# Substitutions in an antibody Fv directed at a bacterial AMIN domain-containing protein

The Fv covers the C-terminal part of the target sequence, which comes from a bacterial AMIN domain-containing protein. On this surface, strands bearing leucine and isoleucine side chains are bordered by a proline-containing loop and a polar tail.

Target sequence: MILSATLSLLILISTGQSPPATVSPITFKNETPIPVLVQVKSIFNGQLLRDRPYLIKPGETSPPIQIPGTKSVSISDSKSPRPLVQIPLPQTNEELLIAIVGTEKSMKLELRKPTN

Starting design: VH: EVQLQESGPSLVKPSQTLSLTCSVTGDSVTSRSWSWIRKFPGNKLEYMGYIDPNGNTVYHPSLKSRISITRDTSKNQYYLQLNSVTTEDTATYYCARLDGRYWGQGTSVTVSS VL: DIVLTQSPATLSVTPGDSVSLSCRASQSVGLNLHWYQQKSHESPRLLIKYAFLLISGIPSRFSGSGSGTDFTLSINSVETEDFGMYFCQQSYTKQRTFGGGTKLEIK

Folding the sequences together gives this model.
């Protein structure tokens, strides 16, 4: 699938078309002792986009999340829909790996990537 | 592990050029952006400028007429040149990776007759 | 130029206190606001990137909040190693700028 995205960009440049907006992936790793639901949502061209929620067990990592626009994340205990964390996410051209750390009462986000 | 080390003179006379070297190990001066930052007496920080992977530079507007940031890929070093220094350029100078994660130890430079 | 104004200039506390340090930008920087600590005779240490994201190895008692023009660094239960200078820095413009700093000192 990565090859397909690279080929599409090359074809667009060759025809003189503007390249499509690149959406850098954001991946979440659950370093807490509880299972969590992670949902990213965004505002893109005035519309609310919602990704599906991802259940991430302790020690597991979400798939890469690539949605356009101004993003935020909600993280909840898998047993309750009430969010433990609701924060905005940065717009960057870099892949981000964000760890969910702490406990249910002190849950925080920690940047793992970009790294060296 | 990424490490940065500043080197250069600790004393420079007014009107001379301050020249500093940052030696980088564990990373490449062409794969990332690299900064110079200084701390004045009184604990005020100034972001002087940086050089990007393509060799393009961004400078603080107040320094633009007398600052130059360059690099040498074969030595894996990048450099600060500050022309026509005055006593107001007395500071501790840091090299740092643009993302702020790796810093040199800093080098103290005094501009004095 | 984006001016970052930090307050208070000095904050005197006893270990165990919880504190908040303010950074205000002269115009919106979105989430492009980062926090550094600098202890005496040390280089700056990145604590938080993009207003909210804790850097690996930084204690969880540090947290950040805010967006746009108003930002806060919070330290829950200050420890003796936390005393020193704290700076905010914006990366919204190509010309990066630092705030004037807040000195966190022992009461």
């Amino acid at each position: 699938m990565i090859l397909s995205a690279t080929l599409s960009l090359l074809i667009l440049i060759s025809t003189g078309q503007s390249p499509p907006a690149t959406v850098s992936p954001i991946t979440f790793k659950n370093e807490t002792p509880i299972p969590v639901l992670v949902q990213v949502k965004s505002i893109f061209n005035g519309q609310l986009l919602r990704d599906r929620p991802y259940l991430i067990k302790p020690g597991e990592t979400s798939p890469p999340i690539q949605i356009p626009g101004t993003k935020s994340v909600s993280i909840s205990d898998s047993k309750s829909p009430r969010p433990l964390v609701q924060i905005p996410l940065p717009q960057t051209n870099e892949e981000l790996l964000i760890a969910i750390v702490g406990t249910e009462k002190s849950m925080k986000l920690e940047l793992r990537k970009p790294t060296n | 592990e990424v490490q940065l080390q500043e080197s250069g003179p600790s004393l420079v006379k007014p009107s001379q050029t301050l020249s500093l070297t940052c030696s980088v190990t564990g990373d490449s001066v062409t794969s990332r952006s690299w900064s110079w930052i200084r701390k004045f007496p009184g604990n005020k920080l100034e972001y002087m400028g940086y050089i990007d992977p393509n060799g393009n530079t961004v400078y603080h507007p107040s320094l633009k007429s007398r600052i130059s940031i360059t690099r040498d890929t074969s030595k894996n070093q990048y450099y600060l040149q500050l022309n026509s220094v005055t006593t107001e350029d007395t500071a501790t100078y840091y090299c740092a990776r643009l993302d702020g994660r790796y810093w040199g130890q800093g080098t103290s430079v005094t501009v004095s007759s | 130029d984006i001016v970052l104004t930090q307050s208070p200039a000095t904050l005197s506390v006893t270990p165990g206190d919880s504190v908040s340090l303010s950074c205000r930008a002269s115009q919106s920087v979105g989430l492009n606001l980062h926090w550094y600590q600098q202890k005496s005779h040390e280089s700056p240490r990145l604590l938080i990137k993009y207003a909210f994201l804790l850097i690996s190895g930084i204690p969880s008692r540090f947290s950040g909040s805010g967006s746009g023009t108003d930002f806060t660094l919070s330290i829950n239960s200050v420890e003796t190693e936390d005393f020193g200078m704290y700076f905010c820095q914006q990366s919204y413009t190509k010309q990066r700028t630092f705030g004037g700093g807040t000195k966190l000192e022992i009461k």

All structures and binding outcomes described here come from computation rather than experiment. Numbering is sequential along each chain. Binder residues carry the prefix VH or VL, and residues without a prefix belong to the target. Each round makes one substitution in the parent sequence, the best design up to that point.

In the starting model, VL CDR-L2 lies across I87, P88, P90, I98, L109 and L111, and the backbone of VL L54 pairs with a target strand. VL L31 rests on P88 to P90, while VH Y102 meets the terminal N116.

## Round 1: VL L31F

With VL L31F in CDR-L1, the Fv is predicted to bind far worse, and the parent sequence is retained. The leucine fits against P88, L89 and P90, whereas the phenylalanine variant cannot be placed reliably on the target. This proline-rich stretch may be too rigid to accommodate a differently shaped side chain.

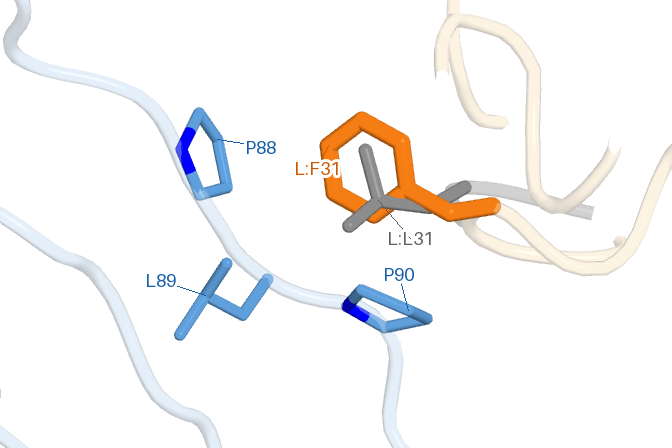
VL L31F is shown beside P88, L89 and P90, with the old side chain in gray, the new one in orange and target residues in blue. These views use one predicted model apiece and draw its polar contacts as dashes; the text goes by what most predictions agree on, which may be fewer bonds.

## Round 2: VL F52V

VL F52V in CDR-L2 leaves predicted binding about the same and is not adopted. Phenylalanine lies against I87 and P88; valine only grazes I87 and L109, while VL Y50 gains a hydrogen bond to E94. Either the phenyl ring contributes little by itself, or the new bond offsets its loss.

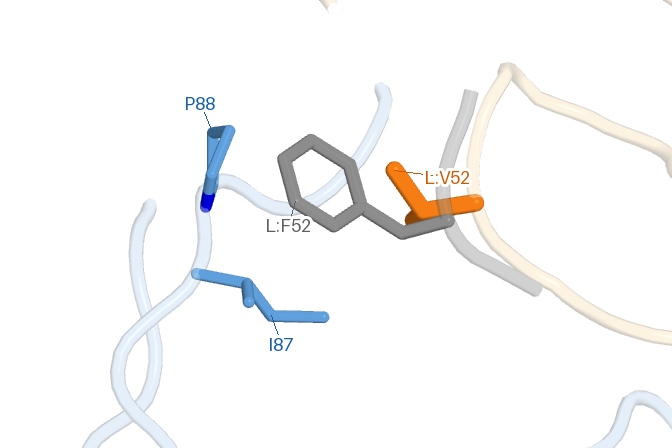
VL F52V is shown with I87 and P88.

## Round 3: VH R32K

The CDR-H1 variant VH R32K is predicted to bind worse and is set aside. Arginine makes only glancing contact with T115 and N116, yet with lysine the binding mode becomes uncertain. The charge is conserved, and such marginal contacts do not explain the decline.

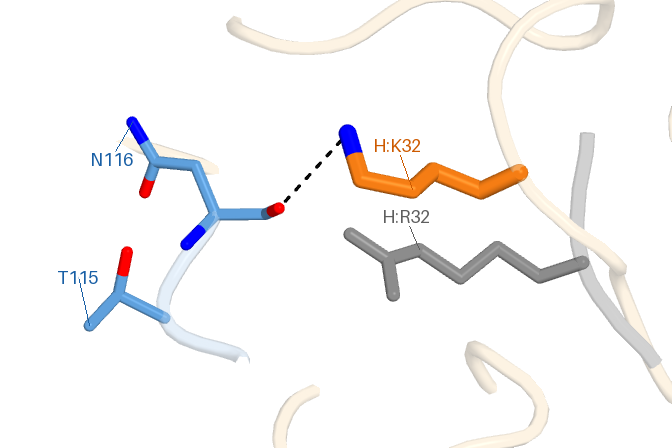
VH R32K is shown near T115 and N116.

## Round 4: VL Y50F

Predicted binding is far worse after VL Y50F in CDR-L2, so the tyrosine stays. It sits against P90 in the parent sequence, and the variant yields no dependable model of the complex. Only the hydroxyl is removed, which suggests a polar role for that group, although the starting contacts do not show one.

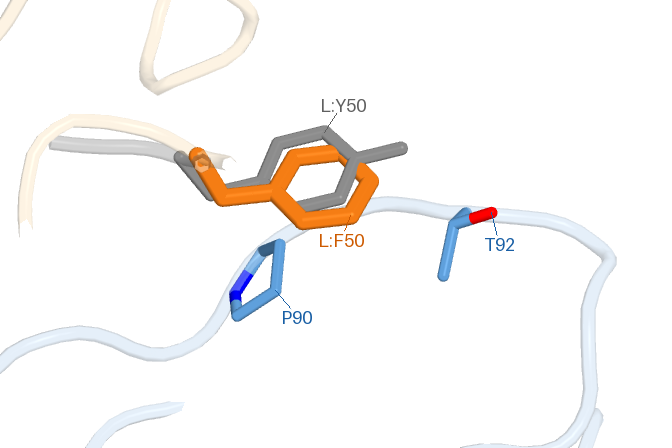
VL Y50F is shown with P90 and T92.

## Round 5: VL Y50G

VL Y50G is also predicted to bind far worse and is discarded. Glycine removes the side chain that meets P90, and the Fv has no well-defined placement. Lost packing and a more flexible loop could both contribute.

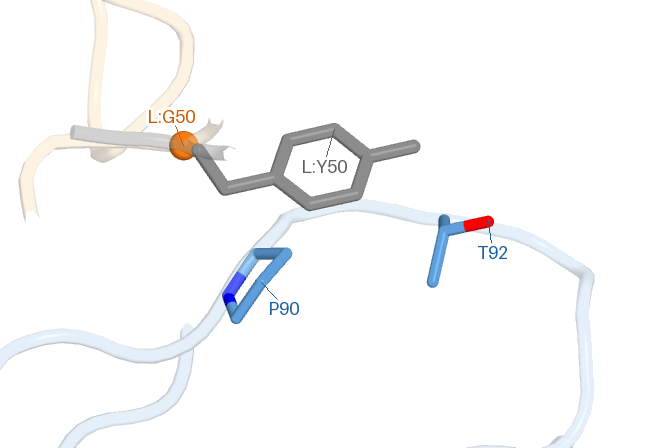
VL Y50G is shown next to P90 and T92.

## Round 6: VL L53F

The Fv carrying VL L53F in CDR-L2 is predicted to bind worse, leaving the parent sequence unchanged. Leucine nestles among P90, I98, L109 and L111, but phenylalanine gives no trustworthy arrangement. Both are hydrophobic, so the larger, flatter ring is the likely difficulty.

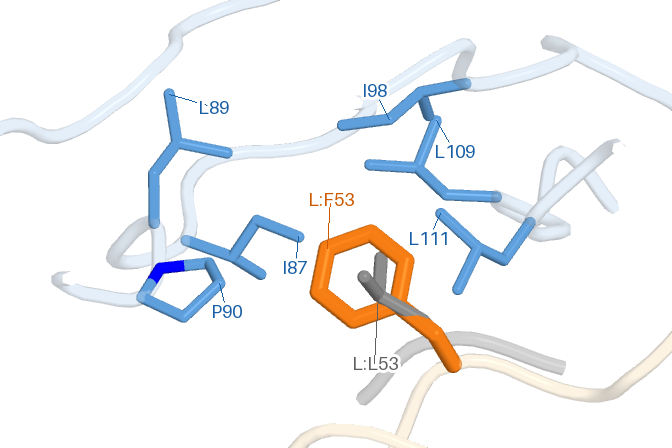
VL L53F is shown among I87, L89, P90, I98, L109 and L111.

## Round 7: VL Y50S

VL Y50S makes predicted binding far worse and is not kept. The ring that contacts P90 is gone, and the complex is no longer modelled with confidence. A hydroxyl on a short side chain apparently replaces tyrosine no better than the ring alone does.

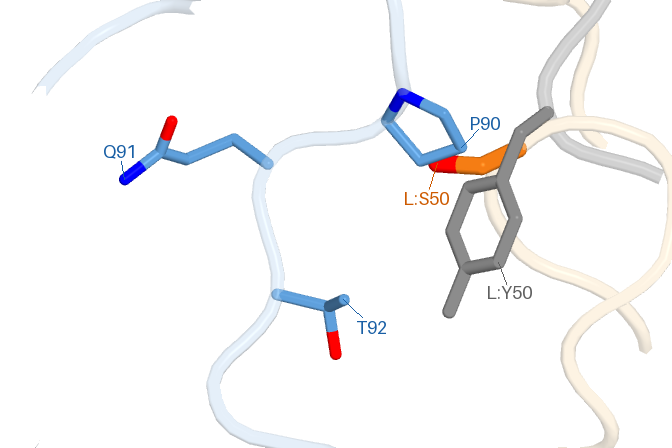
VL Y50S is shown with P90, Q91 and T92.

## Round 8: VH R101K

With VH R101K in CDR-H3, predicted binding is essentially unchanged, and the parent sequence stands. Arginine brushes R112, P114 and T115, while lysine makes no persistent contact. The arginine seems to offer little that could be lost.

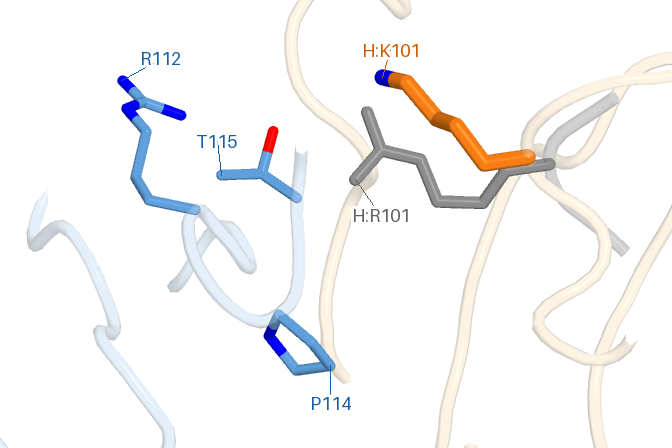
VH R101K is shown near R112, P114 and T115.

## Round 9: VL L54R

The CDR-L2 variant VL L54R is predicted to bind better and becomes the parent sequence. Leucine lies against E110 and forms backbone hydrogen bonds with L109 and L111. Arginine keeps the E110 packing and the L111 bond, loses the L109 bond and adds a salt bridge to E110. Pairing a positive side chain with this glutamate plausibly drives the gain.

The wider interface also shifts, so the salt bridge may not act alone. VH Y102 gains a hydrogen bond to K113, and VL N32 one to the Q91 backbone. Against this, VL F52 leaves P88, VL S60 loses its backbone hydrogen bond to K108, and VH D99 approaches the like-charged E94.

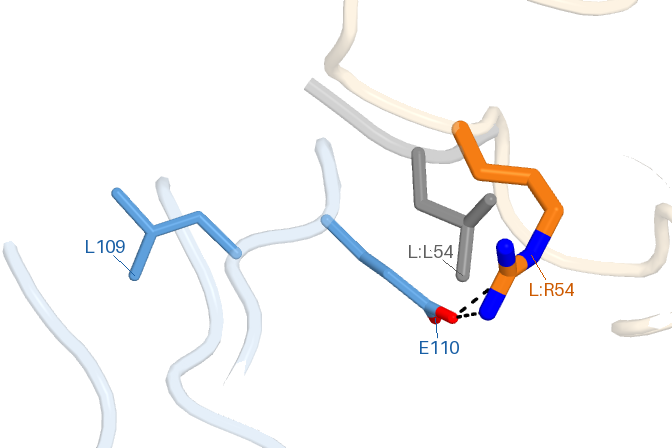
VL L54R is shown with L109 and E110.

## Round 10: VL F52Y

Adding VL F52Y gives an Fv that is predicted to bind far better, and it is carried forward with VL L54R. Phenylalanine now contacts just I87. Tyrosine retains that contact, reaches L109 and forms a hydrogen bond to the P88 backbone. Since valine here makes little difference in the starting design, the benefit probably comes from the hydroxyl anchoring the ring, more than from hydrophobic bulk.

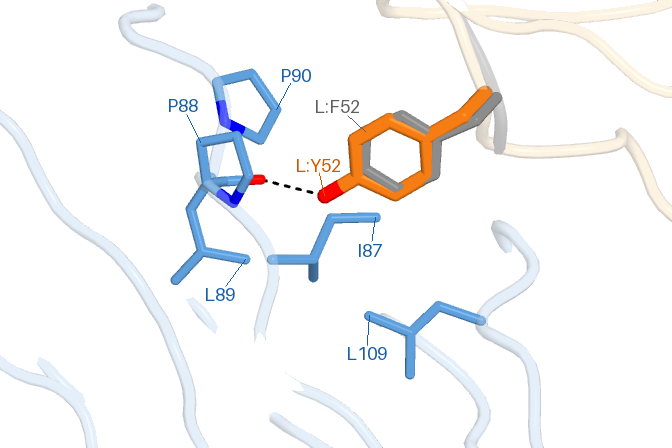
VL F52Y is shown among I87, P88, L89, P90 and L109.

## Round 11: VL Y50R

VL Y50R is predicted to bind far worse than the new parent sequence and is rejected. By this stage the tyrosine lies against P90, T92 and L96 and hydrogen bonds to T92 and E94. Arginine could in principle pair with E94, but no reliable complex emerges, suggesting that charge cannot replace the fit of the phenol group.

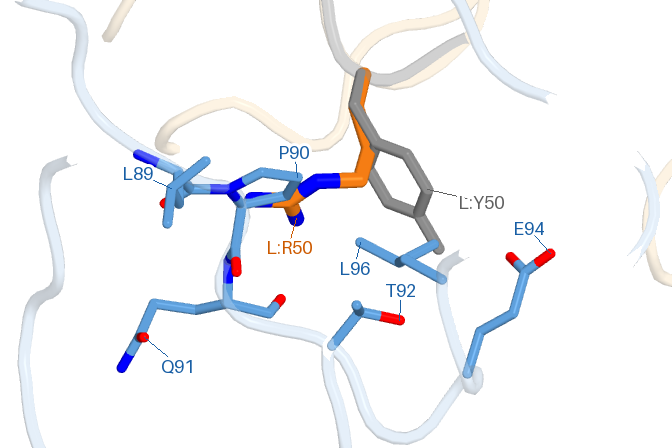
VL Y50R is laid onto the parent's pose beside L89, P90, Q91, T92, E94 and L96.

## Round 12: VL Y50T

Far worse binding is likewise predicted for VL Y50T, and tyrosine is retained. The variant's position on the target is unresolved. Threonine is probably too short to cover P90, T92 and L96 while reaching E94. Every replacement tried is consistent with a need for both the ring and its hydroxyl.

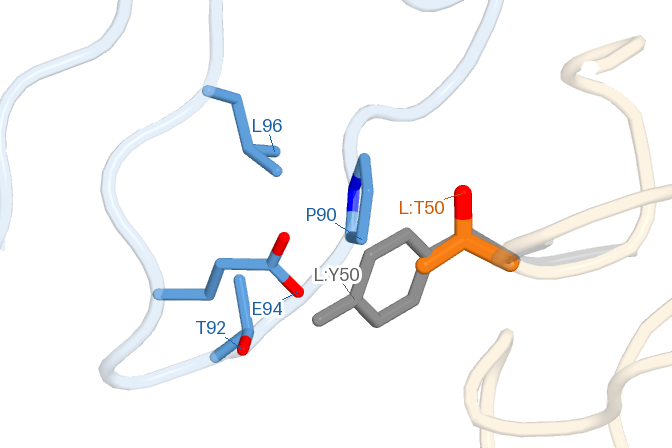
VL Y50T is laid onto the parent's pose beside P90, T92, E94 and L96.

## Round 13: VL L31I

The VL L31I variant is predicted to bind far worse and is dropped. Isoleucine contacts P88, L89 and P90 as leucine does, and VL L53 gains contact with P90. However, VL N32 loses its hydrogen bond to the Q91 backbone, and E94 loses both its salt bridge with VL K49 and its hydrogen bond with VL Y50. Branching nearer the backbone may shift the loops enough to break these neighbouring interactions.

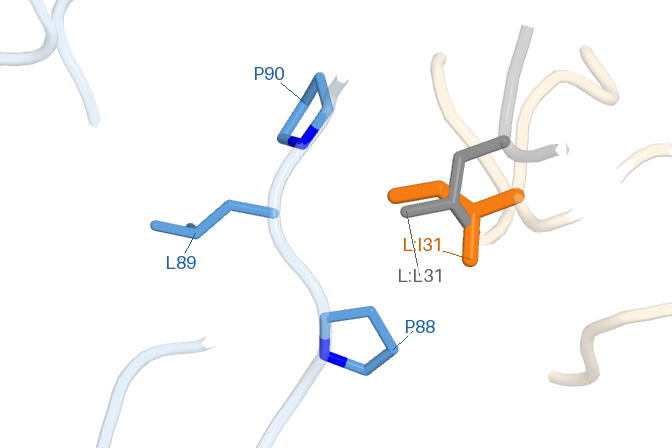
VL L31I is shown with P88, L89 and P90.

## Round 14: VL N32Q

VL N32Q in CDR-L1 worsens predicted binding, so asparagine remains. Both amides hydrogen bond to the Q91 backbone, and the variant adds contact between VL L53 and P90. These contacts do not account for the result, although the longer side chain may be costlier to hold in place.

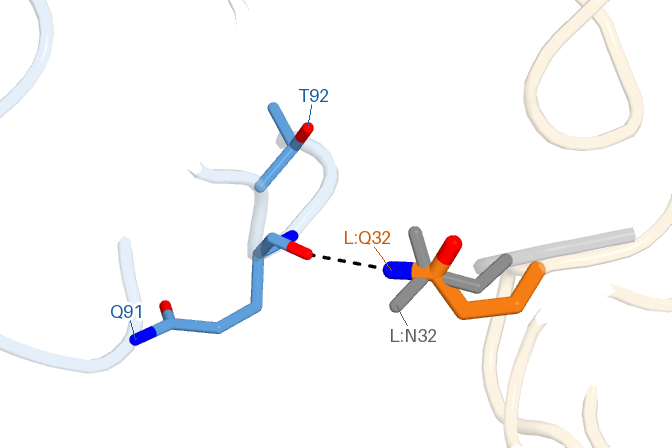
VL N32Q is shown beside Q91 and T92.

## Round 15: VH R101W

With VH R101W, the Fv is predicted to bind better, and the substitution joins the parent sequence. Arginine only skims L111, R112 and K113, whereas tryptophan settles against these residues and P114. VH Y102 also gains packing with K113, and VL S56 with R112. The broad indole seems to cover this stretch in a way that flexible arginine and lysine do not, and it brings no positive charge to an already basic segment.

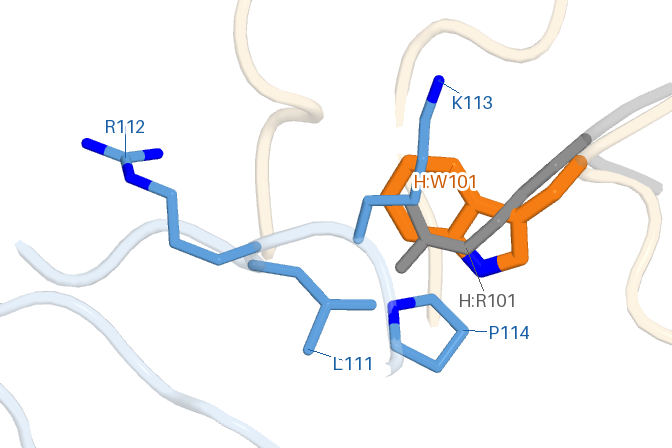
VH R101W is shown along L111, R112, K113 and P114.

## Round 16: VL S56D

VL S56D in CDR-L2 is predicted to bind about as well as the parent sequence and is not taken up. Aspartate preserves serine's backbone hydrogen bond with L111 and its contact with R112, and adds a salt bridge to R112. The cost of desolvating the charges may cancel that attraction.

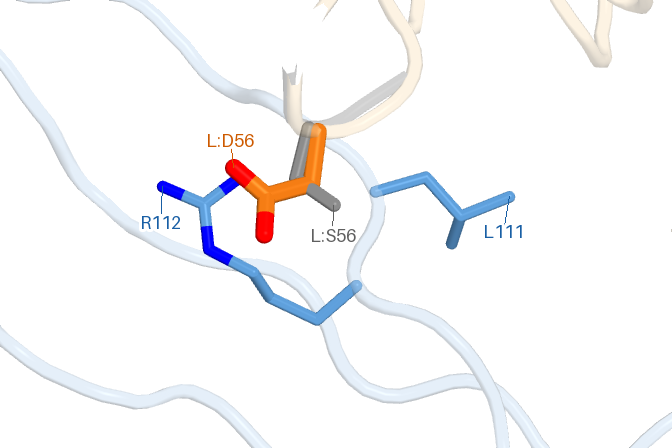
VL S56D is shown with L111 and R112.

## The design with VL L54R, VL F52Y and VH R101W

The best design overall combines VL L54R, VL F52Y and VH R101W. It is predicted to bind far better than the starting Fv, and its interface is modelled with confidence.

Final design: VH: EVQLQESGPSLVKPSQTLSLTCSVTGDSVTSRSWSWIRKFPGNKLEYMGYIDPNGNTVYHPSLKSRISITRDTSKNQYYLQLNSVTTEDTATYYCARLDGWYWGQGTSVTVSS VL: DIVLTQSPATLSVTPGDSVSLSCRASQSVGLNLHWYQQKSHESPRLLIKYAYLRISGIPSRFSGSGSGTDFTLSINSVETEDFGMYFCQQSYTKQRTFGGGTKLEIK

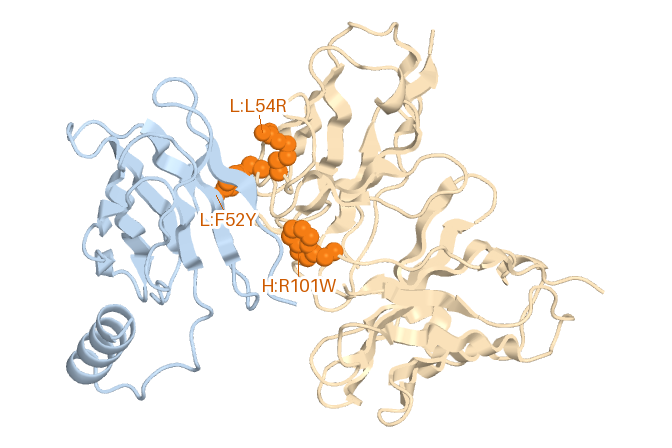
The whole final complex is shown with the target in pale blue, the binder in pale orange and the side chains that differ from the start as orange spheres.

## What the predictions favor on this surface

The predictions favor an interface centred on VL CDR-L2. The backbones of VL R54 and VL S56 pair with L111, while VL L53 and VL I55 supply aliphatic contact with the hydrophobic strands. Tyrosine is preferred at VL 50 and VL 52, where it combines packing with hydrogen bonds, and arginine at VL 54 complements E110. In VL CDR-L1, leucine at 31 suits P88 to P90 and asparagine at 32 suits the Q91 backbone, with framework VL K49 pairing with E94 nearby.

Along L111 to P114, the models favor a large aromatic side chain at VH 101, beside VH Y102. VH D27, VH R32 and VH R97 add hydrogen bonds to the end of the tail.

The predictions argue against replacing VL Y50, placing phenylalanine at VL 31 or VL 53, and assuming that conservative changes such as VL L31I, VL N32Q or VH R32K are harmless. An extra salt bridge does not always help. The computed gains arise where a side chain with modest contacts gives way to one that matches the adjacent charge, backbone or surface of the target.